The target is a peptidyl-prolyl cis-trans isomerase from Novosphingobium: MMPGNAGRLAALVLAAAVSLGAAPASTAPAAPSPAAASVAPKVRVETLTPGTGEKPPEHSYVLINYKGMLPDGTVFDENQKMPMALDEVVPGFALGLVQMQRGGKYKLTIPPELGYGAQASGPIPANATLVFEIDLLDFKTPDEIAVMQQMHDQQLQGQQAPAPAPQPGQ

The starting binder is an antibody Fv, numbered sequentially along each chain: VH: EVQLVESGGGLVQPGGSLRLSCAASGFNFSGYSMSWVRQAPGKGPEWVANIYYWNGTTHYVDSVKGRFTISRDNAKNSLYLQMNSLRAEDTAVYYCARSSLTGRALDYWGQGTLVTVSS VL: DIQMTQSPSSLSASVGDRVTVTCRASEFILYYLNWYQQKPGKAPKVLIYAADKLESGVPSRFSGSGSGTDFTLTISSLQPEDFATYYCQQDLRYPLTFGQGTKLEIK

Structure prediction before any mutation:
């Protein structure tokens, strides 16, 4: 028994599902006319429940619930209160998240050429369209984290010595 | 089953060079970001470098910048660490590790290869 | 760099005990904290990711909690195979950094 298989599969599938850097690898269908070929594939974001006004800017750290599905509704991955750095996820997932408002619920659709591509992986068939339901619970910018740190340091100064000097990275 | 097998460690003099390799099997190597992590005797792990699978972006701990180069060859399912200008403080067991979907939790590690830098 | 400080450095405990290990970050890392177990002669193995999420296949006696700068790993009923060194690690910002470890020994 390999108890880590489900966790590894879930982790693998999420990364593959949101990778815009995973260019379509499969043989394309017969090319349409040149006019039709000008339409590039995109991720699609549908609002299910509107959020409160703000969208995460670039470089944000988000907190989400998500459910990843095939078009027939088969769930291949899900998680609750999952933190993600927009700079550290595949660009396509980040491009979807920057369109979402704090507190909202969204449906993100990823075509195969922007998803896992031609290679089947676990429950994901080759050339699969992937559907995610996402709750954007919260996000923080680097500036907001710095402010939180400053407020925390002020509280500690009321109880303890000042924060130590930053140490070298070596 | 996921396997990561490091090789290329050994004894080297300060200022010398080594090239570490990590052979991957049991998973789609080209779909995962990868890291090198080292652990000096009696110490905790130290993350050294990583490389993203989608665009090849790399990051390094400051102590190895300019001396170490992480690279990958997806056709060979292999990760590499070129180590130049080696110093005594580089002495450690070097692990190849796989990043999770969130980018940085290291969900599989090899057994490591020992690098000893000594006169 | 974000320094990760673990406490205690070592502890002795008996099978069946409830054990807690703490980890403090020098800067706010939100929920970007992982816990690893390492047995002698072996590579570390991830137990907890994102502060409180149990890696698949890890026994439910392990749990993580905390956010911001203060984090805790708890083993609710210690088993013989749990005697190991435990490391926390932040993954908010580069360089990724580990704590110095907590060695858990049999009493």

The site centres on target residues 79 to 91, running from strand into loop. The light chain covers Asn79 to Ala85, neighbouring Tyr61 and a helix bearing Ile145 and Met148. The heavy chain gathers around Glu88, with Tyr116 and Ser121 nearby. All structures and effects here come from prediction, and real binding may differ.

The first step is heavy-chain Asn28Thr/Tyr52Arg. Asn28 grazes target Tyr116 and Gln119, while Tyr52 packs and hydrogen-bonds against Glu88. The modelled interaction gets stronger, and this becomes the parent. Thr28 stays peripheral, but Arg52 forms a salt bridge with Glu88 and a hydrogen bond to the Asp87 backbone. A positive charge beside this acidic pair is the likelier explanation, though neither change is tested alone.

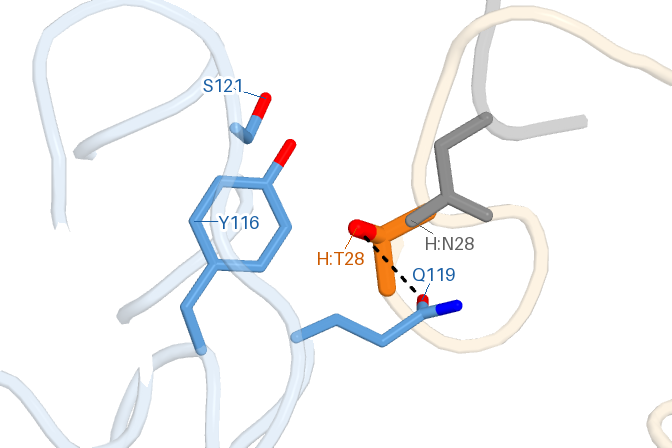
Heavy-chain Asn28Thr near target Tyr116, Gln119 and Ser121, with the old side chain gray, the new orange and the target blue. Here and below, any dashes link polar atoms that lie close in one sampled model; the discussion ignores those that don't recur across predictions.

Next comes heavy-chain Gly103Asn with light-chain Tyr94Asn. Gly103 has no regular contact, whereas Tyr94 lies against target Glu88 and hydrogen-bonds to it. The ranking hardly moves, so the parent stays. Asn94 falls out of contact and Asn103 meets Met82, perhaps trading a loss for a gain.

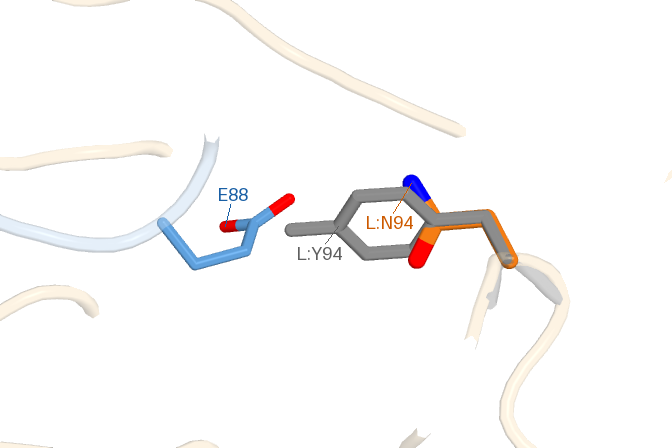
Light-chain Tyr94Asn and target Glu88, with the parent laid onto the new pose.

Step three is light-chain Lys53Met/Arg93Asn. Lys53 hydrogen-bonds to the backbone of target Gln80 and Lys81 and rests on Met82; Arg93 only brushes Tyr61. The variant ranks far worse and is dropped. It adopts a different pose, with Asn93 still marginal and Met53 merely packing against Gln80 and Lys81. Methionine cannot donate lysine's hydrogen bonds, a plausible cause, although Arg93 may matter too.

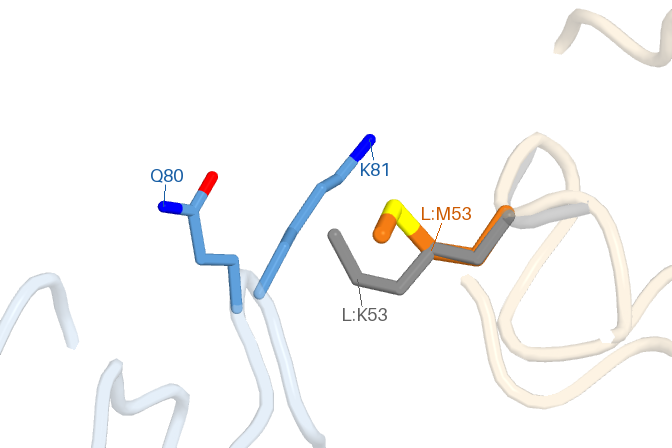
Light-chain Lys53Met by target Gln80 and Lys81, with the parent laid onto the new pose.

Light-chain Tyr31Asp replaces a ring lying against target Leu63 and Pro83. It comes out ahead in the prediction and is carried forward. Asp31 scarcely reaches Pro83, but the binder shifts: heavy-chain Thr28 meets Ala120, and heavy-chain Leu101 leaves Ala11 and Leu12 for Tyr116. Removing the ring probably lets the antibody settle differently.

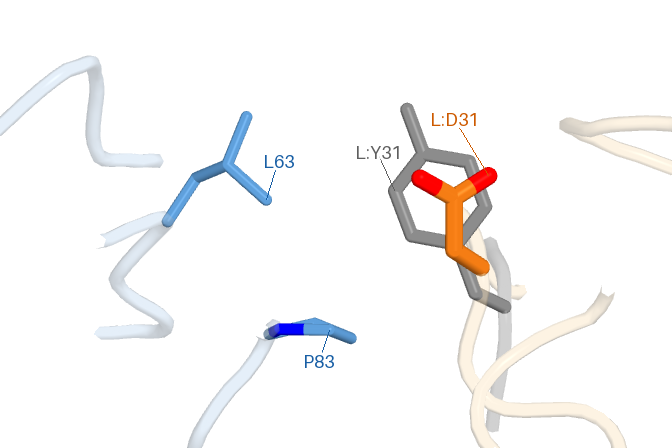
Light-chain Tyr31Asp beside target Leu63 and Pro83.

In heavy-chain Gly31Thr/Tyr53Trp, the glycine lightly touches target Tyr116 and Ser121, and the tyrosine sits on Val90 and Tyr116. The pair ranks better and gives the new parent. Thr31 packs against Tyr116 and Ser121 and hydrogen-bonds to the serine, while Trp53 keeps Tyr116 but leaves Val90. Threonine's methyl and hydroxyl seem suited to this mixed surface, though the credit cannot be divided.

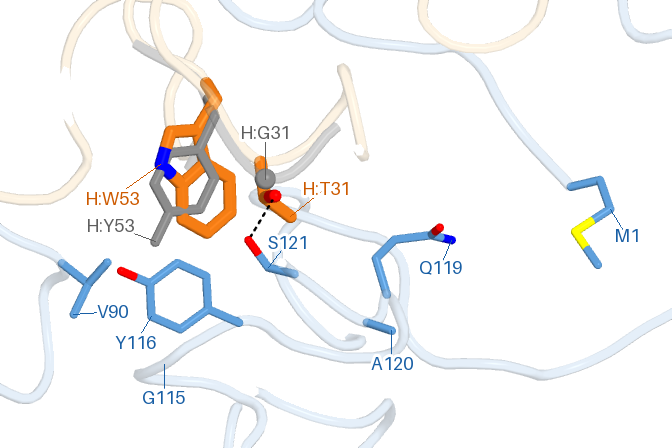
Heavy-chain Gly31Thr/Tyr53Trp with target residues including Val90, Tyr116 and Ser121.

Step six tries heavy-chain Thr28Ser/Arg104Leu. Thr28 packs on target Ala120 and hydrogen-bonds to its backbone; Arg104 makes a salt bridge with Glu88. The prediction is essentially level, and the parent stands. Ser28 retains the hydrogen bond, and Leu104 still lies against Glu88. This salt bridge looks dispensable, possibly because heavy-chain Arg52 already pairs with that carboxylate.

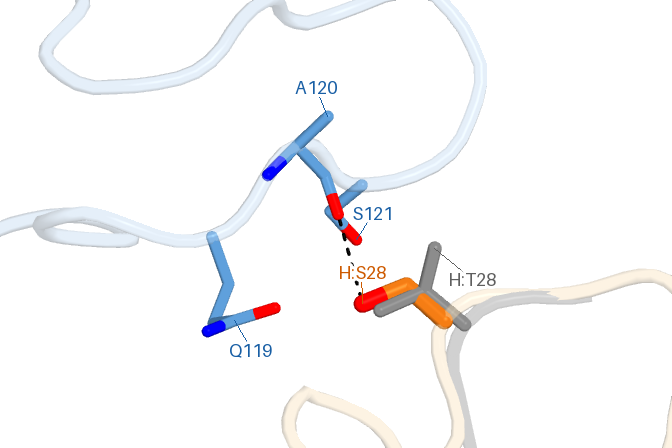
Heavy-chain Thr28Ser near target Gln119, Ala120 and Ser121.

Heavy-chain Thr28Ser, at the Ala120 contact, is then paired with light-chain Tyr32Trp. Tyr32 nestles against target Tyr61, Pro83 and Met84, hydrogen-bonding to the backbone of Met84 and Ala85. The modelled interaction weakens, and the variant is set aside. Ser28 keeps its hydrogen bond, but Trp32 loses tyrosine's, and heavy-chain Arg104 moves from Glu88 to Met82 and Pro83. Since the serine was tolerated before, suspicion falls on tryptophan.

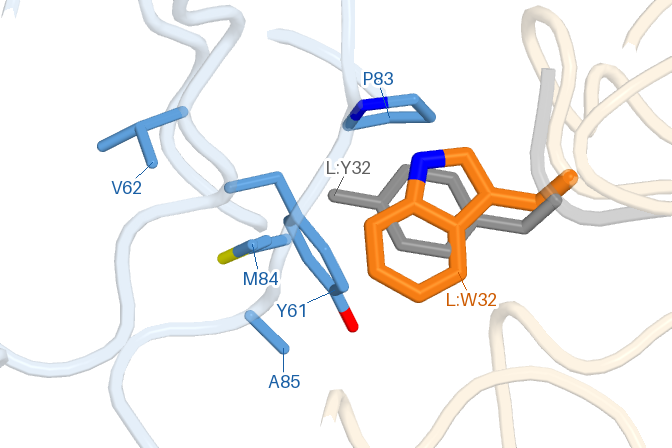
Light-chain Tyr32Trp among target Tyr61, Val62, Pro83, Met84 and Ala85.

Step eight combines light-chain Tyr32Trp, in that same niche, with heavy-chain Ser30Ala, where serine just reaches target Gln119. This falls behind the parent in the prediction. Ala30 remains marginal, while the position 32 hydrogen bonds vanish and Arg104 leaves Glu88 again. The repeated pattern suggests that the larger indole disturbs the fit.

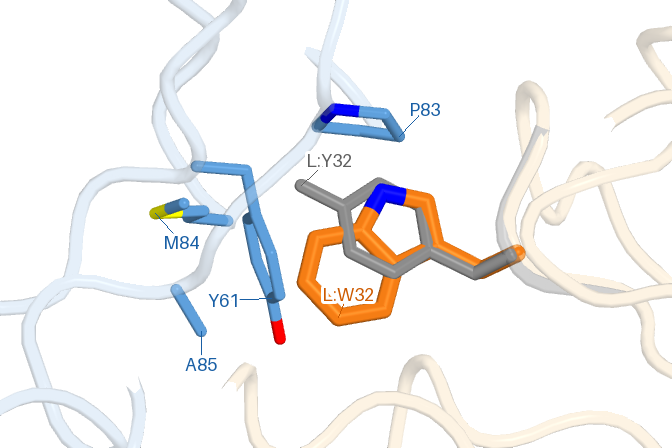
Light-chain Tyr32Trp against target Tyr61 and Pro83 to Ala85, with the parent laid onto the new pose.

Heavy-chain Tyr32Asn comes with light-chain Tyr49Lys. The first tyrosine skims target Ser121; the second, a framework residue, hydrogen-bonds to Asn79 and packs against Met82. The two designs rank about equally, and the parent is kept. Asn32 grazes target Asn5, and Lys49 finds no lasting partner. The contacts do not explain why this costs so little.

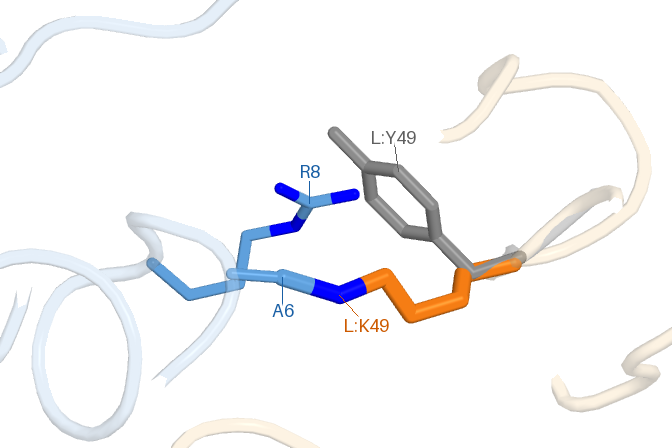
Light-chain Tyr49Lys with target Ala6 and Arg8, the parent laid onto the new pose.

Light-chain Glu27Thr/Phe28Tyr alters residues facing the target helix: Glu27 touches Gln149, and Phe28 rests on Met148, its backbone hydrogen-bonded to Gln149. Predicted strength is much the same, so neither change is retained. Those contacts survive and Tyr28 adds His152, suggesting that extra contact at this edge brings little.

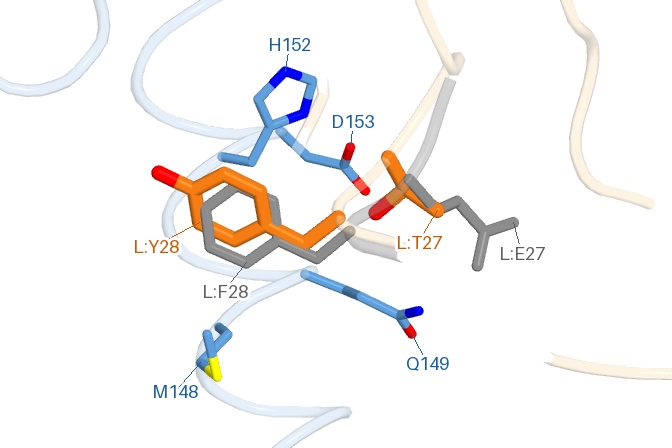
Light-chain Glu27Thr/Phe28Tyr along target Met148, Gln149, His152 and Asp153, with the parent laid onto the new pose.

Step eleven joins heavy-chain Arg104Lys, at the salt bridge to target Glu88, with light-chain Asp31Ser, on the fringe of Pro83. The ranking holds steady, as does the parent. Lys104 packs against Glu88 without a salt bridge, and Ser31 is as peripheral as aspartate. The earlier gain at light-chain 31 therefore probably reflects size more than charge.

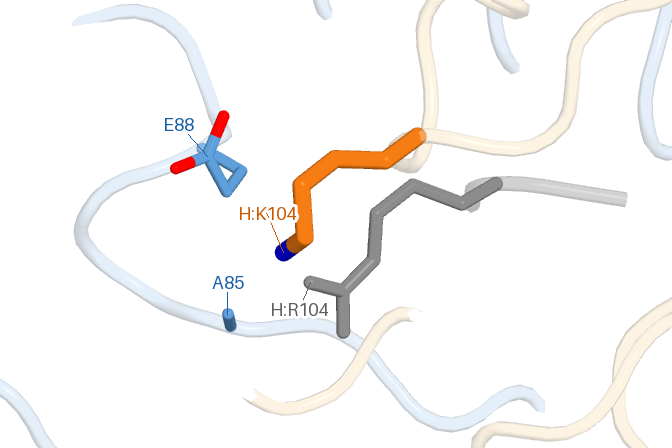
Heavy-chain Arg104Lys beside target Ala85 and Glu88.

Light-chain Tyr32Glu/Ala50Arg changes two residues lying on target Pro83, the tyrosine also engaging Tyr61, Met84 and Ala85. The result ranks far below the parent and is discarded. No reliable pose emerges, so new contacts cannot be read. Losing the ring, or crowding a nonpolar patch with charged side chains, could each be responsible.

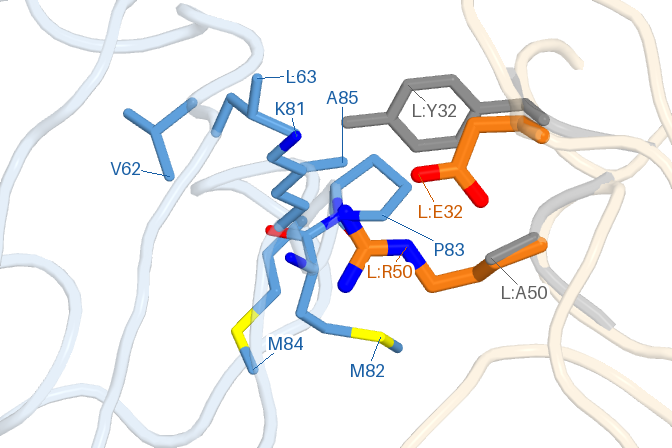
Light-chain Tyr32Glu/Ala50Arg laid onto the parent's pose, near target Val62, Leu63 and Lys81 to Ala85.

Light-chain Leu92Ile concerns a residue that meets target Tyr61 through packing and a backbone hydrogen bond. There is no appreciable difference in rank, and leucine stays. Isoleucine preserves both contacts, as is reasonable for a similarly sized aliphatic residue.

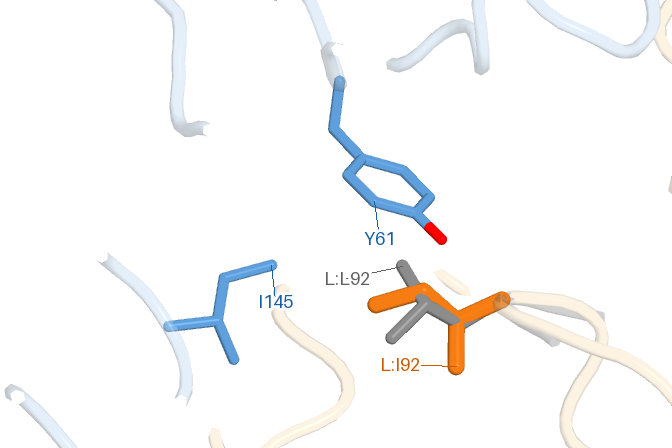
Light-chain Leu92Ile with target Tyr61 and Ile145, the parent laid onto the new pose.

Step fourteen is heavy-chain Trp53Phe with light-chain Tyr32Phe. Trp53 leans on target Tyr116, and Tyr32 hydrogen-bonds to Met84 and Ala85. The variant draws level in the prediction, without replacing the parent. Phe53 now contacts Ala15 and Ala16, while Phe32 keeps the packing on Tyr61, Pro83 and Met84 without hydrogen bonds. Ring size seems more important there than the hydroxyl, which fits the tryptophan and glutamate results.

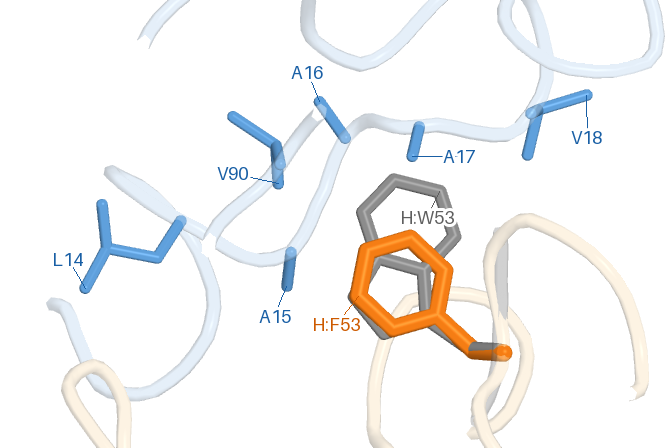
Heavy-chain Trp53Phe with target Leu14 to Val18 and Val90, the parent laid onto the new pose.

Heavy-chain Thr28Leu and light-chain Arg93Trp replace the hydrogen-bond partner of target Ala120 and a residue scarcely touching Tyr61. The modelled interaction becomes much weaker, and both are left behind. Leu28 loses contact, while Trp93 reaches Pro142 and Ile145. Heavy-chain Arg104 also parts from Glu88, and light-chain Tyr32 loses its bond to Ala85. Either change could unseat the binder, but both variants that replace Arg93 fare much worse, hinting at a role its contacts do not reveal.

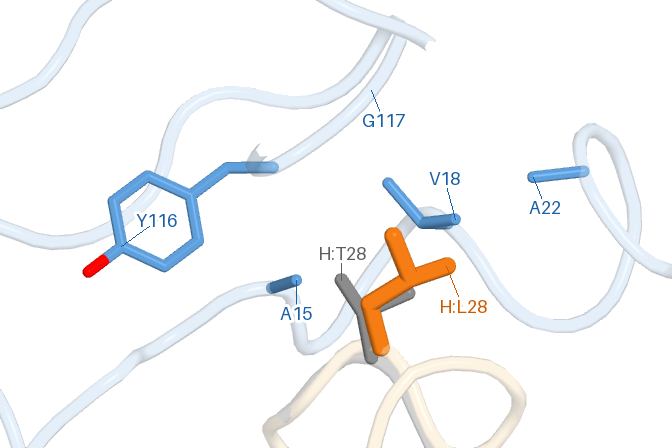
Heavy-chain Thr28Leu with target residues including Val18, Tyr116 and Gly117, the parent laid onto the new pose.

Heavy-chain Leu101Phe accompanies light-chain Leu92Tyr. Leu101 packs against target Tyr116, and Leu92 holds Tyr61 by packing and a backbone hydrogen bond. This pair ranks worse and is not kept. Phe101 exchanges Tyr116 for Leu9 and Leu12; Tyr92 adds Ile145 but loses the hydrogen bond. One or both rings may be too bulky to preserve the leucines' fit.

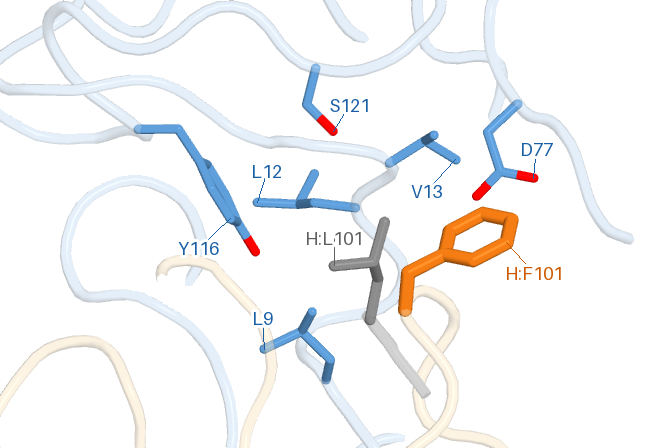
Heavy-chain Leu101Phe with target residues including Leu9, Leu12 and Tyr116.

The best design is the parent from step five, carrying heavy-chain Asn28Thr/Gly31Thr/Tyr52Arg/Tyr53Trp and light-chain Tyr31Asp. It ranks far better than the start, and its interface is predicted with confidence.

Its sequence is: VH: EVQLVESGGGLVQPGGSLRLSCAASGFTFSTYSMSWVRQAPGKGPEWVANIRWWNGTTHYVDSVKGRFTISRDNAKNSLYLQMNSLRAEDTAVYYCARSSLTGRALDYWGQGTLVTVSS VL: DIQMTQSPSSLSASVGDRVTVTCRASEFILDYLNWYQQKPGKAPKVLIYAADKLESGVPSRFSGSGSGTDFTLTISSLQPEDFATYYCQQDLRYPLTFGQGTKLEIK

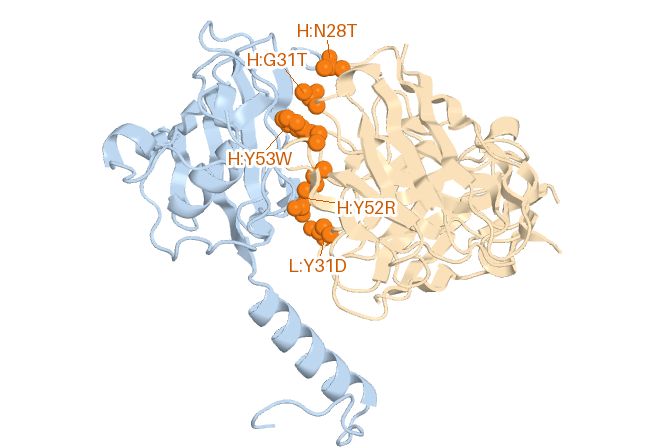
The final complex, target pale blue and binder pale orange, with side chains that differ from the start as orange spheres.

Against this target, the predictions favor a tyrosine-sized aromatic at light-chain 32 for the Tyr61, Pro83 and Met84 patch, with small neighbours at light-chain 31 and 50. They favor lysine at light-chain 53 for the Gln80 and Lys81 backbone, and arginine at heavy-chain 52 for Asp87 and Glu88, while heavy-chain 104 is more forgiving. Around target Tyr116, Ala120 and Ser121, they favor small hydroxyl-bearing residues at heavy-chain 28 and 31, an aromatic at 53 and leucine at 101. Light-chain 92 suits a branched aliphatic residue against Tyr61.

The predictions argue against tryptophan at light-chain 32, charges at light-chain 32 and 50 together, and rings replacing both leucines, and they urge caution in replacing light-chain Arg93. Most of these preferences rest on paired changes, so their assignment to single positions remains an inference.